# Interface swaps in a nanobody against LPP20

Target, the LPP20 lipoprotein from Gammaproteobacteria: MKPALKVMAVAGLSALFLAGCSSKTTEPSAHVAQPAPVQQCEHGPGVPAPMWVCNPFMEGGMAAIGEGRPNPANDRNLQRRQAVANARQSLAEEMSVKVQGMLTDWVRSTGAGSGQTYESNIENVTRQVADQTLQGSRQMNQWFAPDGTLVVLVGMPEQQQIGDNIRSSLRNDEALYQQFSSKQALEALDARINQEFGIRR

Starting nanobody, numbered sequentially along the chain: QVKLEESGGGLVQAGGSLRLSCAASGSTISDYYVGWFRQAPGKEREFVADINWDGRLTYYADSVKGRFTIYRDNYKNTVYLQMNSLKPEDTAVYYCNADNEDTGEEYWGQGTQVTVSS

Co-folded model of the target and the binder:
């Protein structure tokens, strides 16, 4: 039976709540309308920047920023290479932290002991995934600050299957794979991958 | 090996237009940043414009913003520089540069002369 909970979850009541509140507040201030959205990202005091400079984000994937300082020769290729290299290093580090944490929690949750029992195996899998991330990453955006600093956004442009990288690197680790390859454990791994990285199966 | 060949230069009156082409051969440049640089007699080579591999990101030197447009056609393995409202100070040899951020490979063309008469 589809109970009233489904009707309540459809947010019919929520929509009525929001519509009632919002319609009453907008009309009296039409003369000032209301402020345009405020730019909330700055790169240094008083320097507005795109939001991805402050909060690197890429839909369905991972991203990081990197900076390249101006150089005396005005060599843009050198500046860009420095910025991209810095971003790639940050991306690999972020990936490593997330993957290692996820695998440690996954090992603990499947009942085979603590994640410390398999610490070196988890570190090896994590390193393989981080290396694959470096190889698959590309610059996705750029911004020049007024002082000439280049900021780049680097991420995985084709939404590489981060999950596939994790699964294949896990299969390469015989101890982890044989211990944790039950159907239930692999389904739990997939759920954690989707939660952590927002990736479609 | 990538080989770059610039074309489209020549003599033009001030206020006129030219379109430069940078055609690549040997291998595709679809994974390369491509830039235009120029060098006037007695001056250092200076950046003009660049474009990333898929054409979404472009950047222009202040001296050419609003007058020059860089774009690429990866099917033709070619990058273009549309130069409008040309001024005598745009007179230079224009060079194409292809740079691969993944491999560190970098290639230069031999240049094409642009002369803008007043």
């Amino acid at each position: 039976m589809k109970p009233a909970l489904k009707v309540m979850a459809v947010a019919g009541l929520s929509a009525l709540f929001l519509a009632g509140c919002s319609s009453k507040t907008t009309e009296p201030s039409a003369h000032v309308a209301q402020p345009a959205p405020v730019q909330q990202c700055e790169h240094g005091p008083g320097v507005p920047a795109p939001m991805w400079v402050c909060n690197p984000f890429m839909e369905g994937g991972m991203a990081a920023i990197g900076e390249g300082r101006p150089n005396p020769a005005n060599d843009r290729n050198l500046q860009r290479r420095q910025a991209v290299a810095n971003a790639r290093q940050s991306l690999a580090e972020e990936m490593s932290v997330k993957v290692q944490g996820m695998l440690t929690d996954w090992v603990r949750s499947t009942g085979a002991g603590s994640g410390q029992t398999y610490e070196s195996n988890i570190e090896n899998v994590t390193r393989q995934v981080a290396d694959q991330t470096l190889q698959g990453s590309r610059q996705m955006n750029q911004w020049f600050a007024p002082d000439g600093t280049l900021v780049v956004l680097v991420g995985m442009p084709e939404q590489q299957q981060i999950g596939d990288n994790i699964r294949s690197s896990l299969r390469n680790d015989e101890a982890l794979y044989q211990q944790f390859s039950s159907k239930q454990a692999l389904e739990a791994l997939d759920a954690r991958i989707n939660q952590e990285f927002g990736i479609r199966r | 090996q990538v080989k770059l060949e610039e074309s489209g230069g020549g003599l033009v009156q001030a206020g006129g237009s030219l379109r430069l082409s940078c055609a690549a051969s040997g291998s595709t440049i679809s994974d390369y940043y491509v830039g235009w640089f120029r060098q006037a007699p007695g001056k250092e080579r200076e950046f003009v414009a660049d474009i990333n591999w898929d054409g979404r990101l472009t950047y222009y030197a202040d001296s050419v913003k609003g007058r020059f447009t860089i774009y690429r056609d990866n099917y033709k393995n070619t990058v273009y520089l549309q130069m409008n409202s040309l001024k005598p100070e745009d007179t230079a040899v224009y060079y194409c540069n292809a740079d691969n951020e993944d491999t560190g490979e970098e290639y230069w063309g031999q240049g094409t002369q642009v002369t803008v008469s007043s």

All structures and outcomes here are computed predictions, and no binding has been measured.

## Round 1: Tyr33Met/Trp53Gln

For Tyr33Met/Trp53Gln, predicted binding is lower, so the starting design remains the template, the best design so far. Met33 still rests on target Arg80 but lacks tyrosine's hydrogen bond to target Gln139, and Gln53 gives up tryptophan's packing on target Arg138. The pose shifts, and binder Glu101 leaves target Val84.

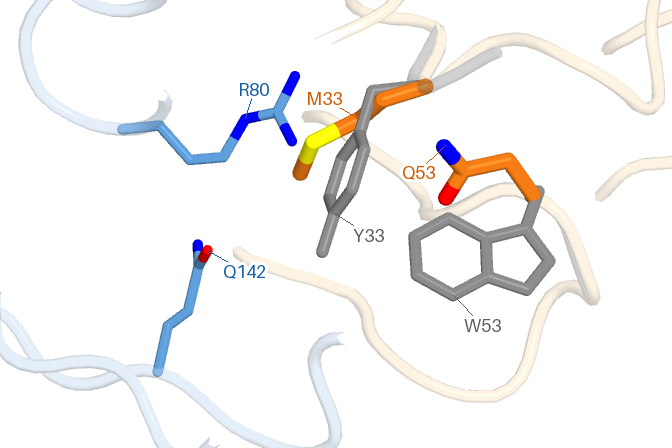
Tyr33Met/Trp53Gln near target Arg80 and Gln142, with the old binder overlaid on the new pose (old side chains gray, new orange, target blue). These views use one predicted model apiece and draw its polar contacts as dashes; the text goes by what most predictions agree on, which may be fewer bonds.

## Round 2: Asp50Phe/Asp99Pro

The Asp50Phe/Asp99Pro variant is predicted to bind far less strongly than the template. Both aspartates form salt bridges with target Arg80, and Asp99 also pairs with target Arg81. The variant has no reliable pose, plausibly because nonpolar replacements leave those charges unmatched.

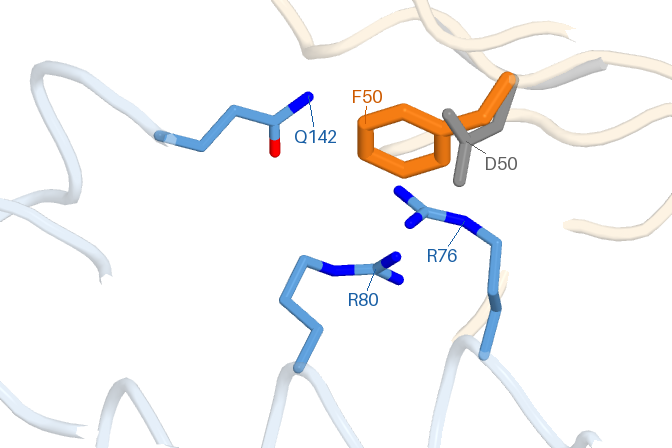
Asp50Phe overlaid on the template's pose, near target Arg76, Arg80 and Gln142.

## Round 3: Tyr59Phe/Gly104Arg

Of the template and Tyr59Phe/Gly104Arg, the better predicted binder is the template, by far. Tyr59 lies against target Phe144, while Gly104 has no lasting partner. Either the missing hydroxyl or a new positive charge near an arginine-rich surface could hurt, but the variant's placement is too uncertain to tell.

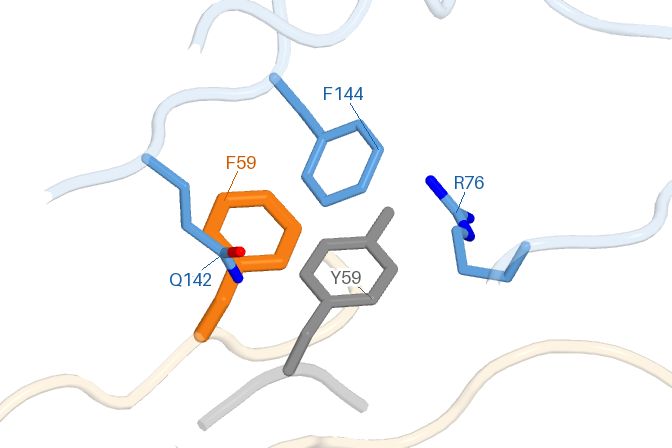
Tyr59Phe beside target Arg76, Gln142 and Phe144.

## Round 4: Tyr33Arg

Tyr33Arg shows greatly reduced predicted binding. The tyrosine leans on target Arg80 and hydrogen-bonds to target Gln139. Arginine yields no dependable pose, probably because it trades that ring for a charge the target's Arg80 repels.

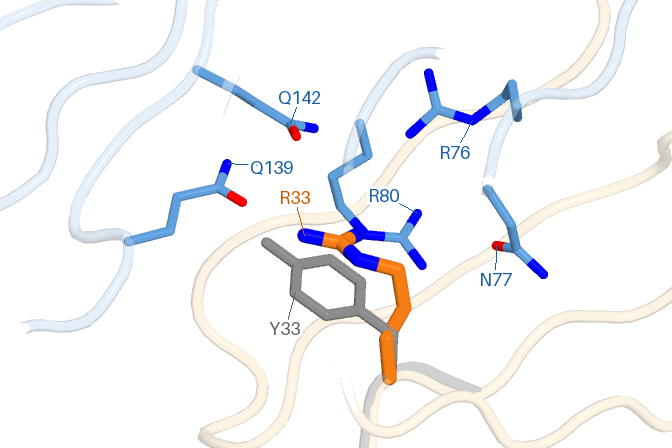
Tyr33Arg overlaid on the template's pose, near target Arg80, Gln139 and Gln142.

## Round 5: Tyr33Trp/Glu106Tyr

As a variant of the template, Tyr33Trp/Glu106Tyr is a weaker predicted binder. Trp33 covers target Arg80, Gln139 and Gln142 but lacks tyrosine's hydrogen bond. Tyr106 only grazes target Arg81, whereas glutamate hydrogen-bonds to target Asn77. A new bond from the binder's Gly104 backbone to target Arg81 apparently does not compensate.

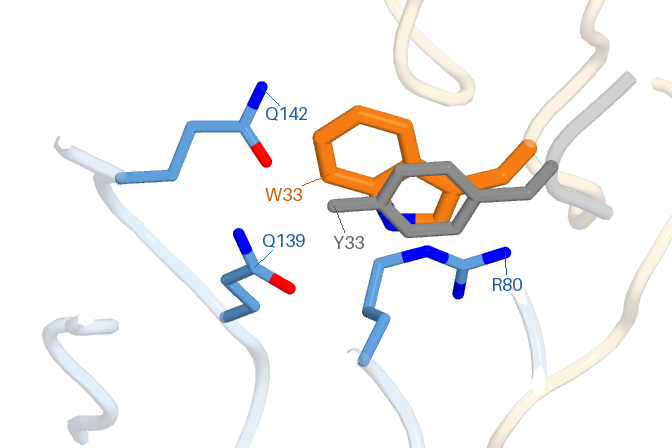
Tyr33Trp beside target Arg80, Gln139 and Gln142.

## Round 6: Arg56His/Leu57Tyr

For Arg56His/Leu57Tyr, predicted binding is much lower. Arg56 only brushes target Met140, while Leu57 sits against Gln139 and Asn141 on a target strand. Tyrosine may be too bulky there, though the variant gives no trustworthy structure to check.

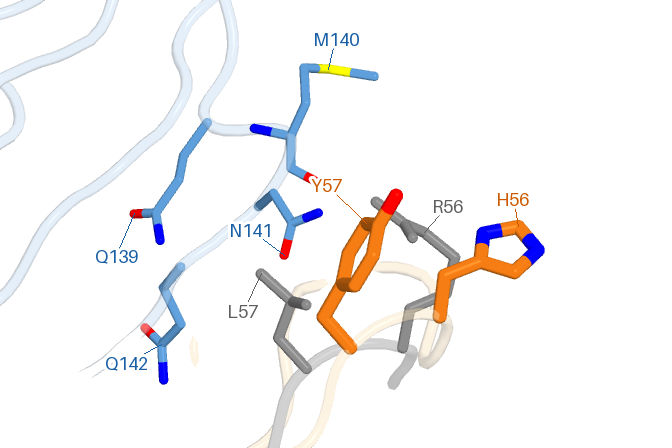
Arg56His/Leu57Tyr along target Gln139 to Gln142.

## Round 7: Leu57Ile/Asp102Tyr

The Leu57Ile/Asp102Tyr variant is predicted to bind more strongly than the template, and replaces it. Ile57 keeps leucine's partners and adds target Met140 and Gln142. Tyr102 exchanges a salt bridge with target Arg88 for packing against target Arg88 and Arg138. Aromatic rings lie well against arginine's flat end, so either swap could supply the gain.

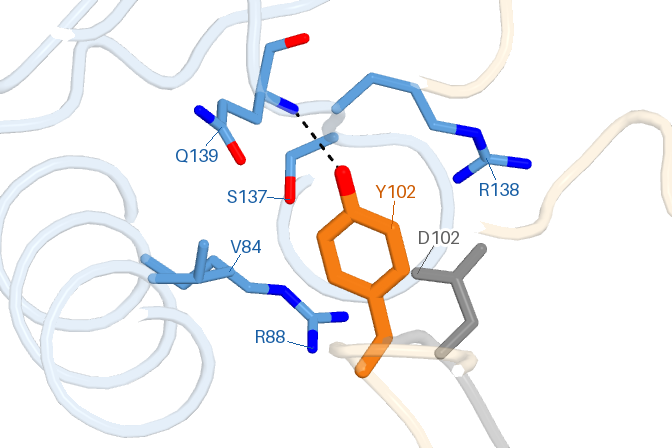
Asp102Tyr beside target Arg88, Ser137 and Arg138.

## Round 8: Ile57Tyr/Asn100Arg

Between the template and Ile57Tyr/Asn100Arg, the prediction strongly favors the template. Ile57 fits along the target strand, and Asn100 skims target Arg81. The variant cannot be placed reliably, perhaps because Tyr57 crowds the strand or Arg100 meets a like charge.

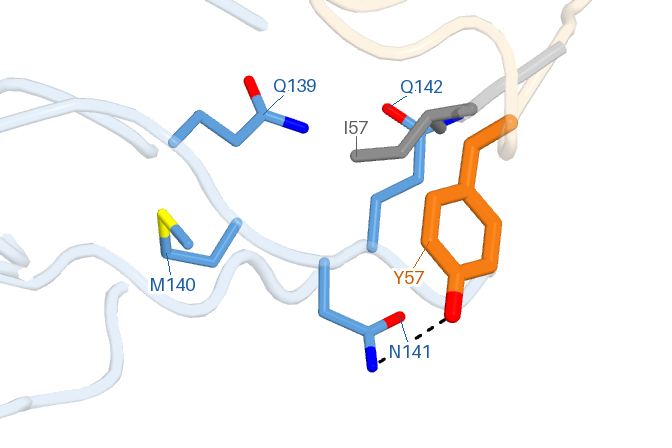
Ile57Tyr along target Gln139 to Gln142.

## Round 9: Asp31Arg

Asp31Arg shows sharply reduced predicted binding. Asp31 forms a salt bridge with target Arg138, and the swap puts a positive charge close to that same residue. Attraction turning into repulsion is the likely cause.

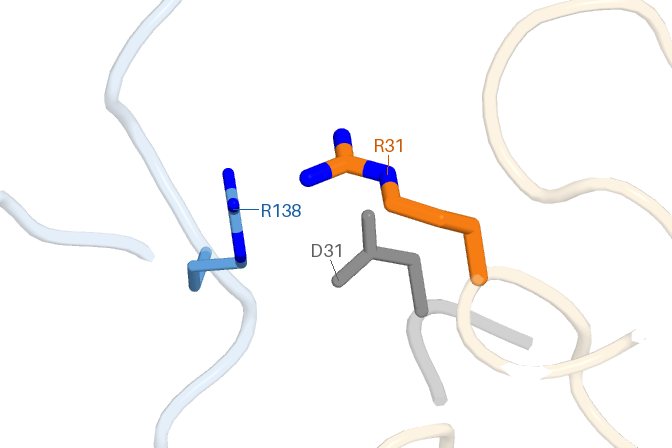
Asp31Arg beside target Arg138.

## Round 10: Tyr33Glu/Tyr102Trp

Tyr33Glu/Tyr102Trp is a weaker predicted binder than the template. Glu33 touches target Arg80 without forming a salt bridge, and loses the hydrogen bond that Tyr33 makes to target Gln142 in this template. Trp102 keeps the contacts with target Arg88 and Arg138 and adds the neighboring Ser137, so position 33 seems the likelier cost.

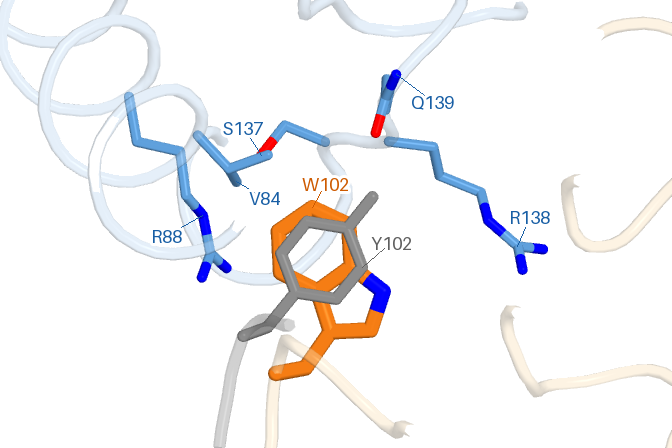
Tyr102Trp beside target Arg88, Ser137 and Arg138.

## Round 11: Asp99Leu/Tyr102Asp

For Asp99Leu/Tyr102Asp, computed binding is far lower, and no credible pose emerges. Leucine cannot replace Asp99's salt bridges to target Arg80 and Arg81, and Asp102 removes the ring lying on target Arg88 and Arg138. The starting design docks with Asp102, which points suspicion at Leu99.

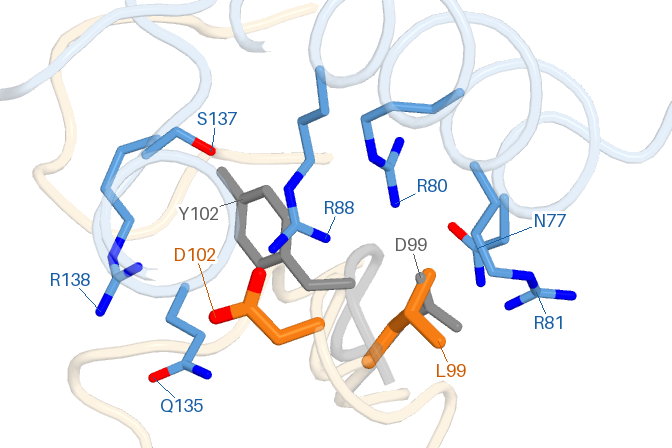
Asp99Leu/Tyr102Asp overlaid on the template's pose, near target Arg80, Arg81, Arg88 and Arg138.

## Round 12: Tyr33Phe/Asn100Gly

The Tyr33Phe/Asn100Gly variant is expected to bind less strongly than the template. Phe33 rests on target Arg80 and Gln139 but has no hydroxyl to bond with target Gln142. Gly100 loses a faint contact with target Arg81 and may loosen CDR3. Either cost could outweigh binder Asp50's new salt bridge to target Arg76.

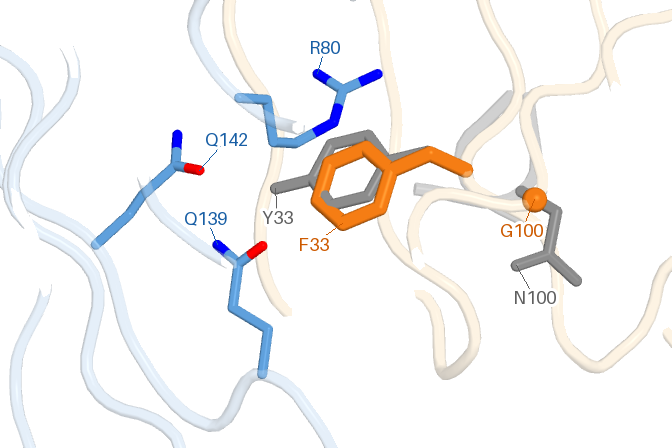
Tyr33Phe/Asn100Gly with target Arg80, Gln139 and Gln142.

## Round 13: Asp50Asn/Tyr59Arg

Of the template and Asp50Asn/Tyr59Arg, the template is much the better modelled binder. Asn50 lacks the charge that pairs with target Arg80, and Arg59 replaces a ring lying against target Arg76 and Phe144. Both swaps make CDR2 more positive, which may explain why no clear pose forms.

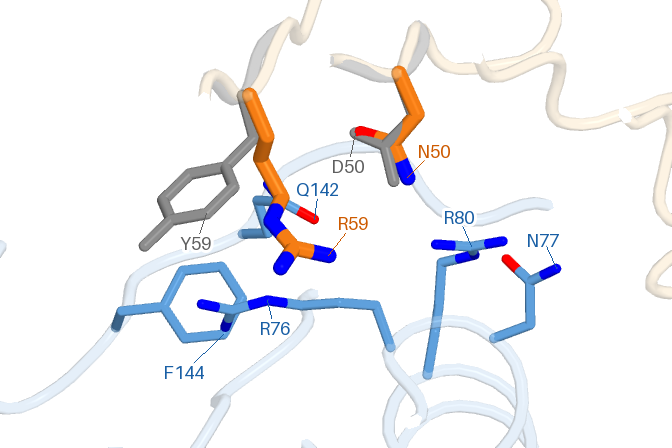
Asp50Asn/Tyr59Arg overlaid on the template's pose, near target Arg76, Arg80 and Phe144.

## Round 14: Glu101Trp

Glu101Trp shows greatly reduced predicted binding, with no reliable placement. In this template Glu101 only brushes target Arg81, Val84 and Gln139, so its contacts do not explain the drop. Added bulk or lost negative charge may be responsible.

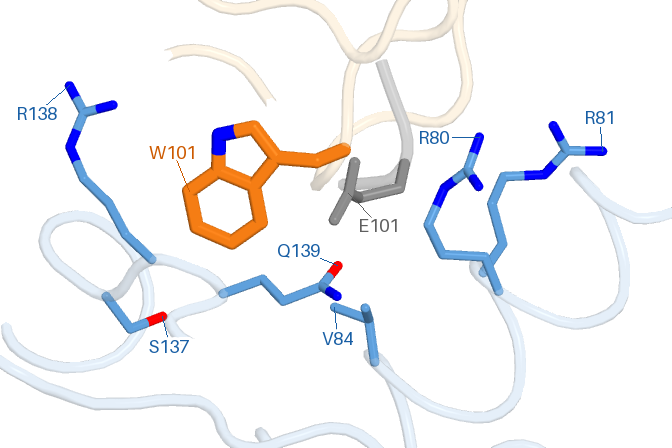
Glu101Trp near target Arg81, Val84, Arg138 and Gln139.

## Round 15: Tyr59Arg/Tyr102Phe

As a variant of the template, Tyr59Arg/Tyr102Phe is a far weaker predicted binder, and its pose is uncertain. Phe102 retains a ring that could meet target Arg88 and Arg138, whereas Arg59 would bring positive charge toward target Arg76. Arg59 seems the greater liability, although neither swap is tested alone.

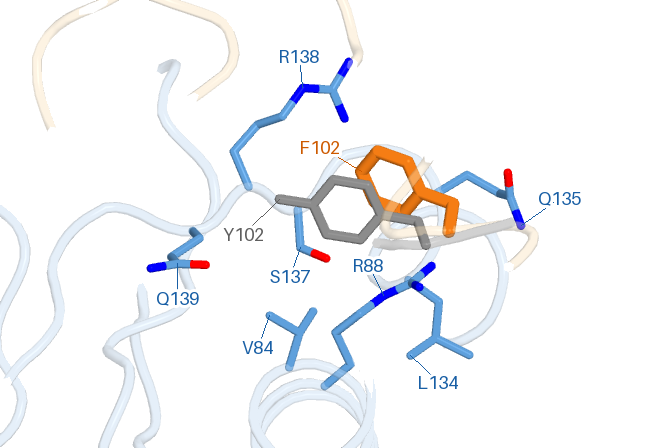
Tyr102Phe near target Arg88, Gln135, Ser137 and Arg138.

## Round 16: Glu106Gln

For Glu106Gln, predicted binding is higher, and the variant becomes the template. The neutral amide keeps the hydrogen bond to target Asn77 and also packs against it. Elsewhere, binder Asp50 gains a salt bridge to target Arg76, while binder Glu101 bonds through its backbone to target Arg88 and settles against target Arg138. The benefit may therefore come partly from better seating of the whole interface.

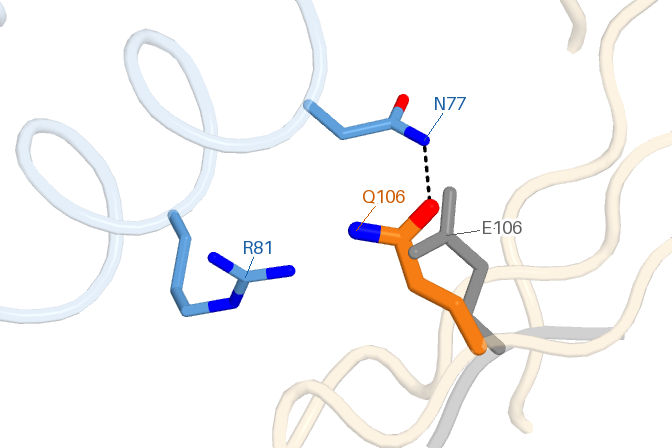
Glu106Gln beside target Asn77 and Arg81.

## Round 17: Glu101Trp

Glu101Trp is predicted to bind far less strongly than the new template. Here Glu101 forms salt bridges with target Arg88 and Arg138 and hydrogen-bonds to the target's Gln139 backbone. Tryptophan offers those arginines only packing, apparently a poor substitute. Binder Tyr102 also loses hydrogen bonds to target Ser137 and Arg138, and binder Gly104 loses its bond to target Arg81, although binder Trp53 gains contact with target Gln139.

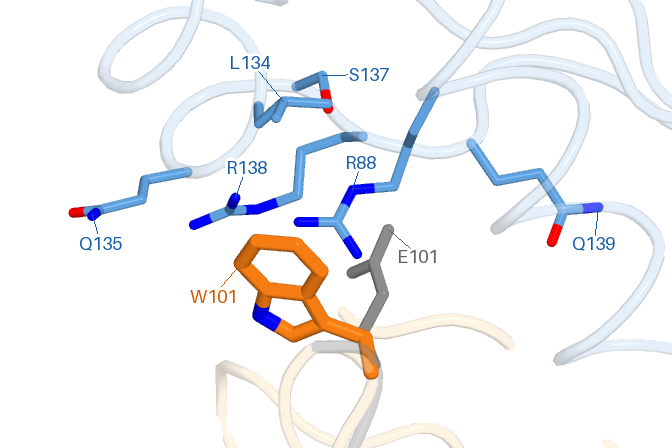
Glu101Trp beside target Arg88, Ser137, Arg138 and Gln139.

## Round 18: Ile57Val/Asp99Glu

Of the template and Ile57Val/Asp99Glu, the better predicted binder is the variant, which is kept. The smaller Val57 touches only target Asn141 and Gln142, while the longer Glu99 preserves the salt bridges to target Arg80 and Arg81. Binder Gly104 loses its bond to target Arg81, but binder Asn52 and Trp53 gain hydrogen bonds to the target's Gln139 backbone. Together the swaps may let CDR2 sit closer to the strand.

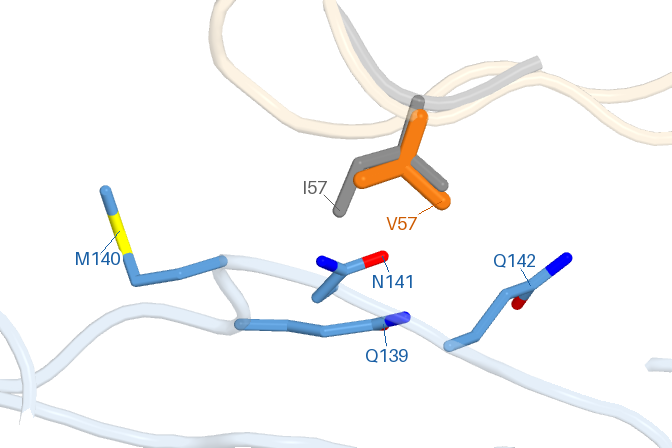
Ile57Val along target Gln139 to Gln142.

## Leu57Val/Asp99Glu/Asp102Tyr/Glu106Gln

The best design overall carries these four changes. It is predicted to bind far better than the start, and its interface is modelled with confidence.

Final sequence: QVKLEESGGGLVQAGGSLRLSCAASGSTISDYYVGWFRQAPGKEREFVADINWDGRVTYYADSVKGRFTIYRDNYKNTVYLQMNSLKPEDTAVYYCNAENEYTGEQYWGQGTQVTVSS

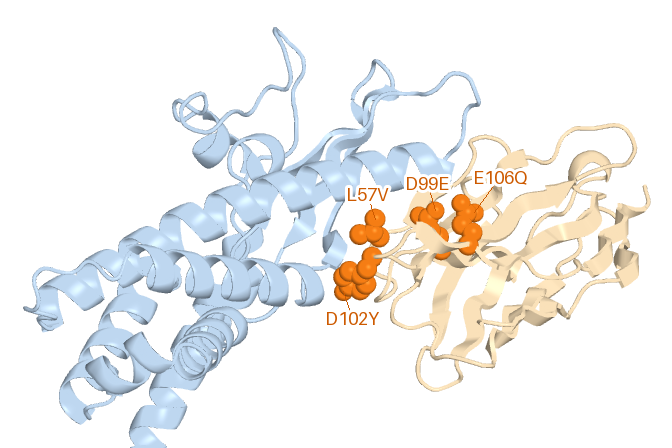
The final complex, with the target pale blue, the binder pale orange and side chains that differ from the start as orange spheres.

## What the target wants

The predictions favor acidic and aromatic side chains facing the target's arginines. Binder Asp50 and Glu99 pair with the helical patch of target Arg76, Arg80 and Arg81. Binder Asp31 meets target Arg138, and binder Glu101 bridges target Arg88 and Arg138. Acid is not needed everywhere: target Asn77 is served by binder Asn97 and Gln106, with glutamine preferred over glutamate at 106.

Among the binder's rings, Tyr33 combines packing on target Arg80 with a hydrogen bond to the strand, and every variant replacing it fares worse. Tyr102 likewise packs and hydrogen-bonds around target Arg138. Binder Trp53 also covers that arginine, binder Phe47 and Tyr59 lie on target Arg76, and Tyr59 reaches target Phe144. At binder position 57, the favored designs carry compact, branched valine or isoleucine.

The predictions argue against adding arginine to the binding face, removing the acids at binder positions 31, 50, 99 or 101, and placing bulky rings at 57 or 101. The evidence is most direct for Asp31Arg, Tyr33Arg and Glu101Trp, while the other cautions are inferred from paired swaps.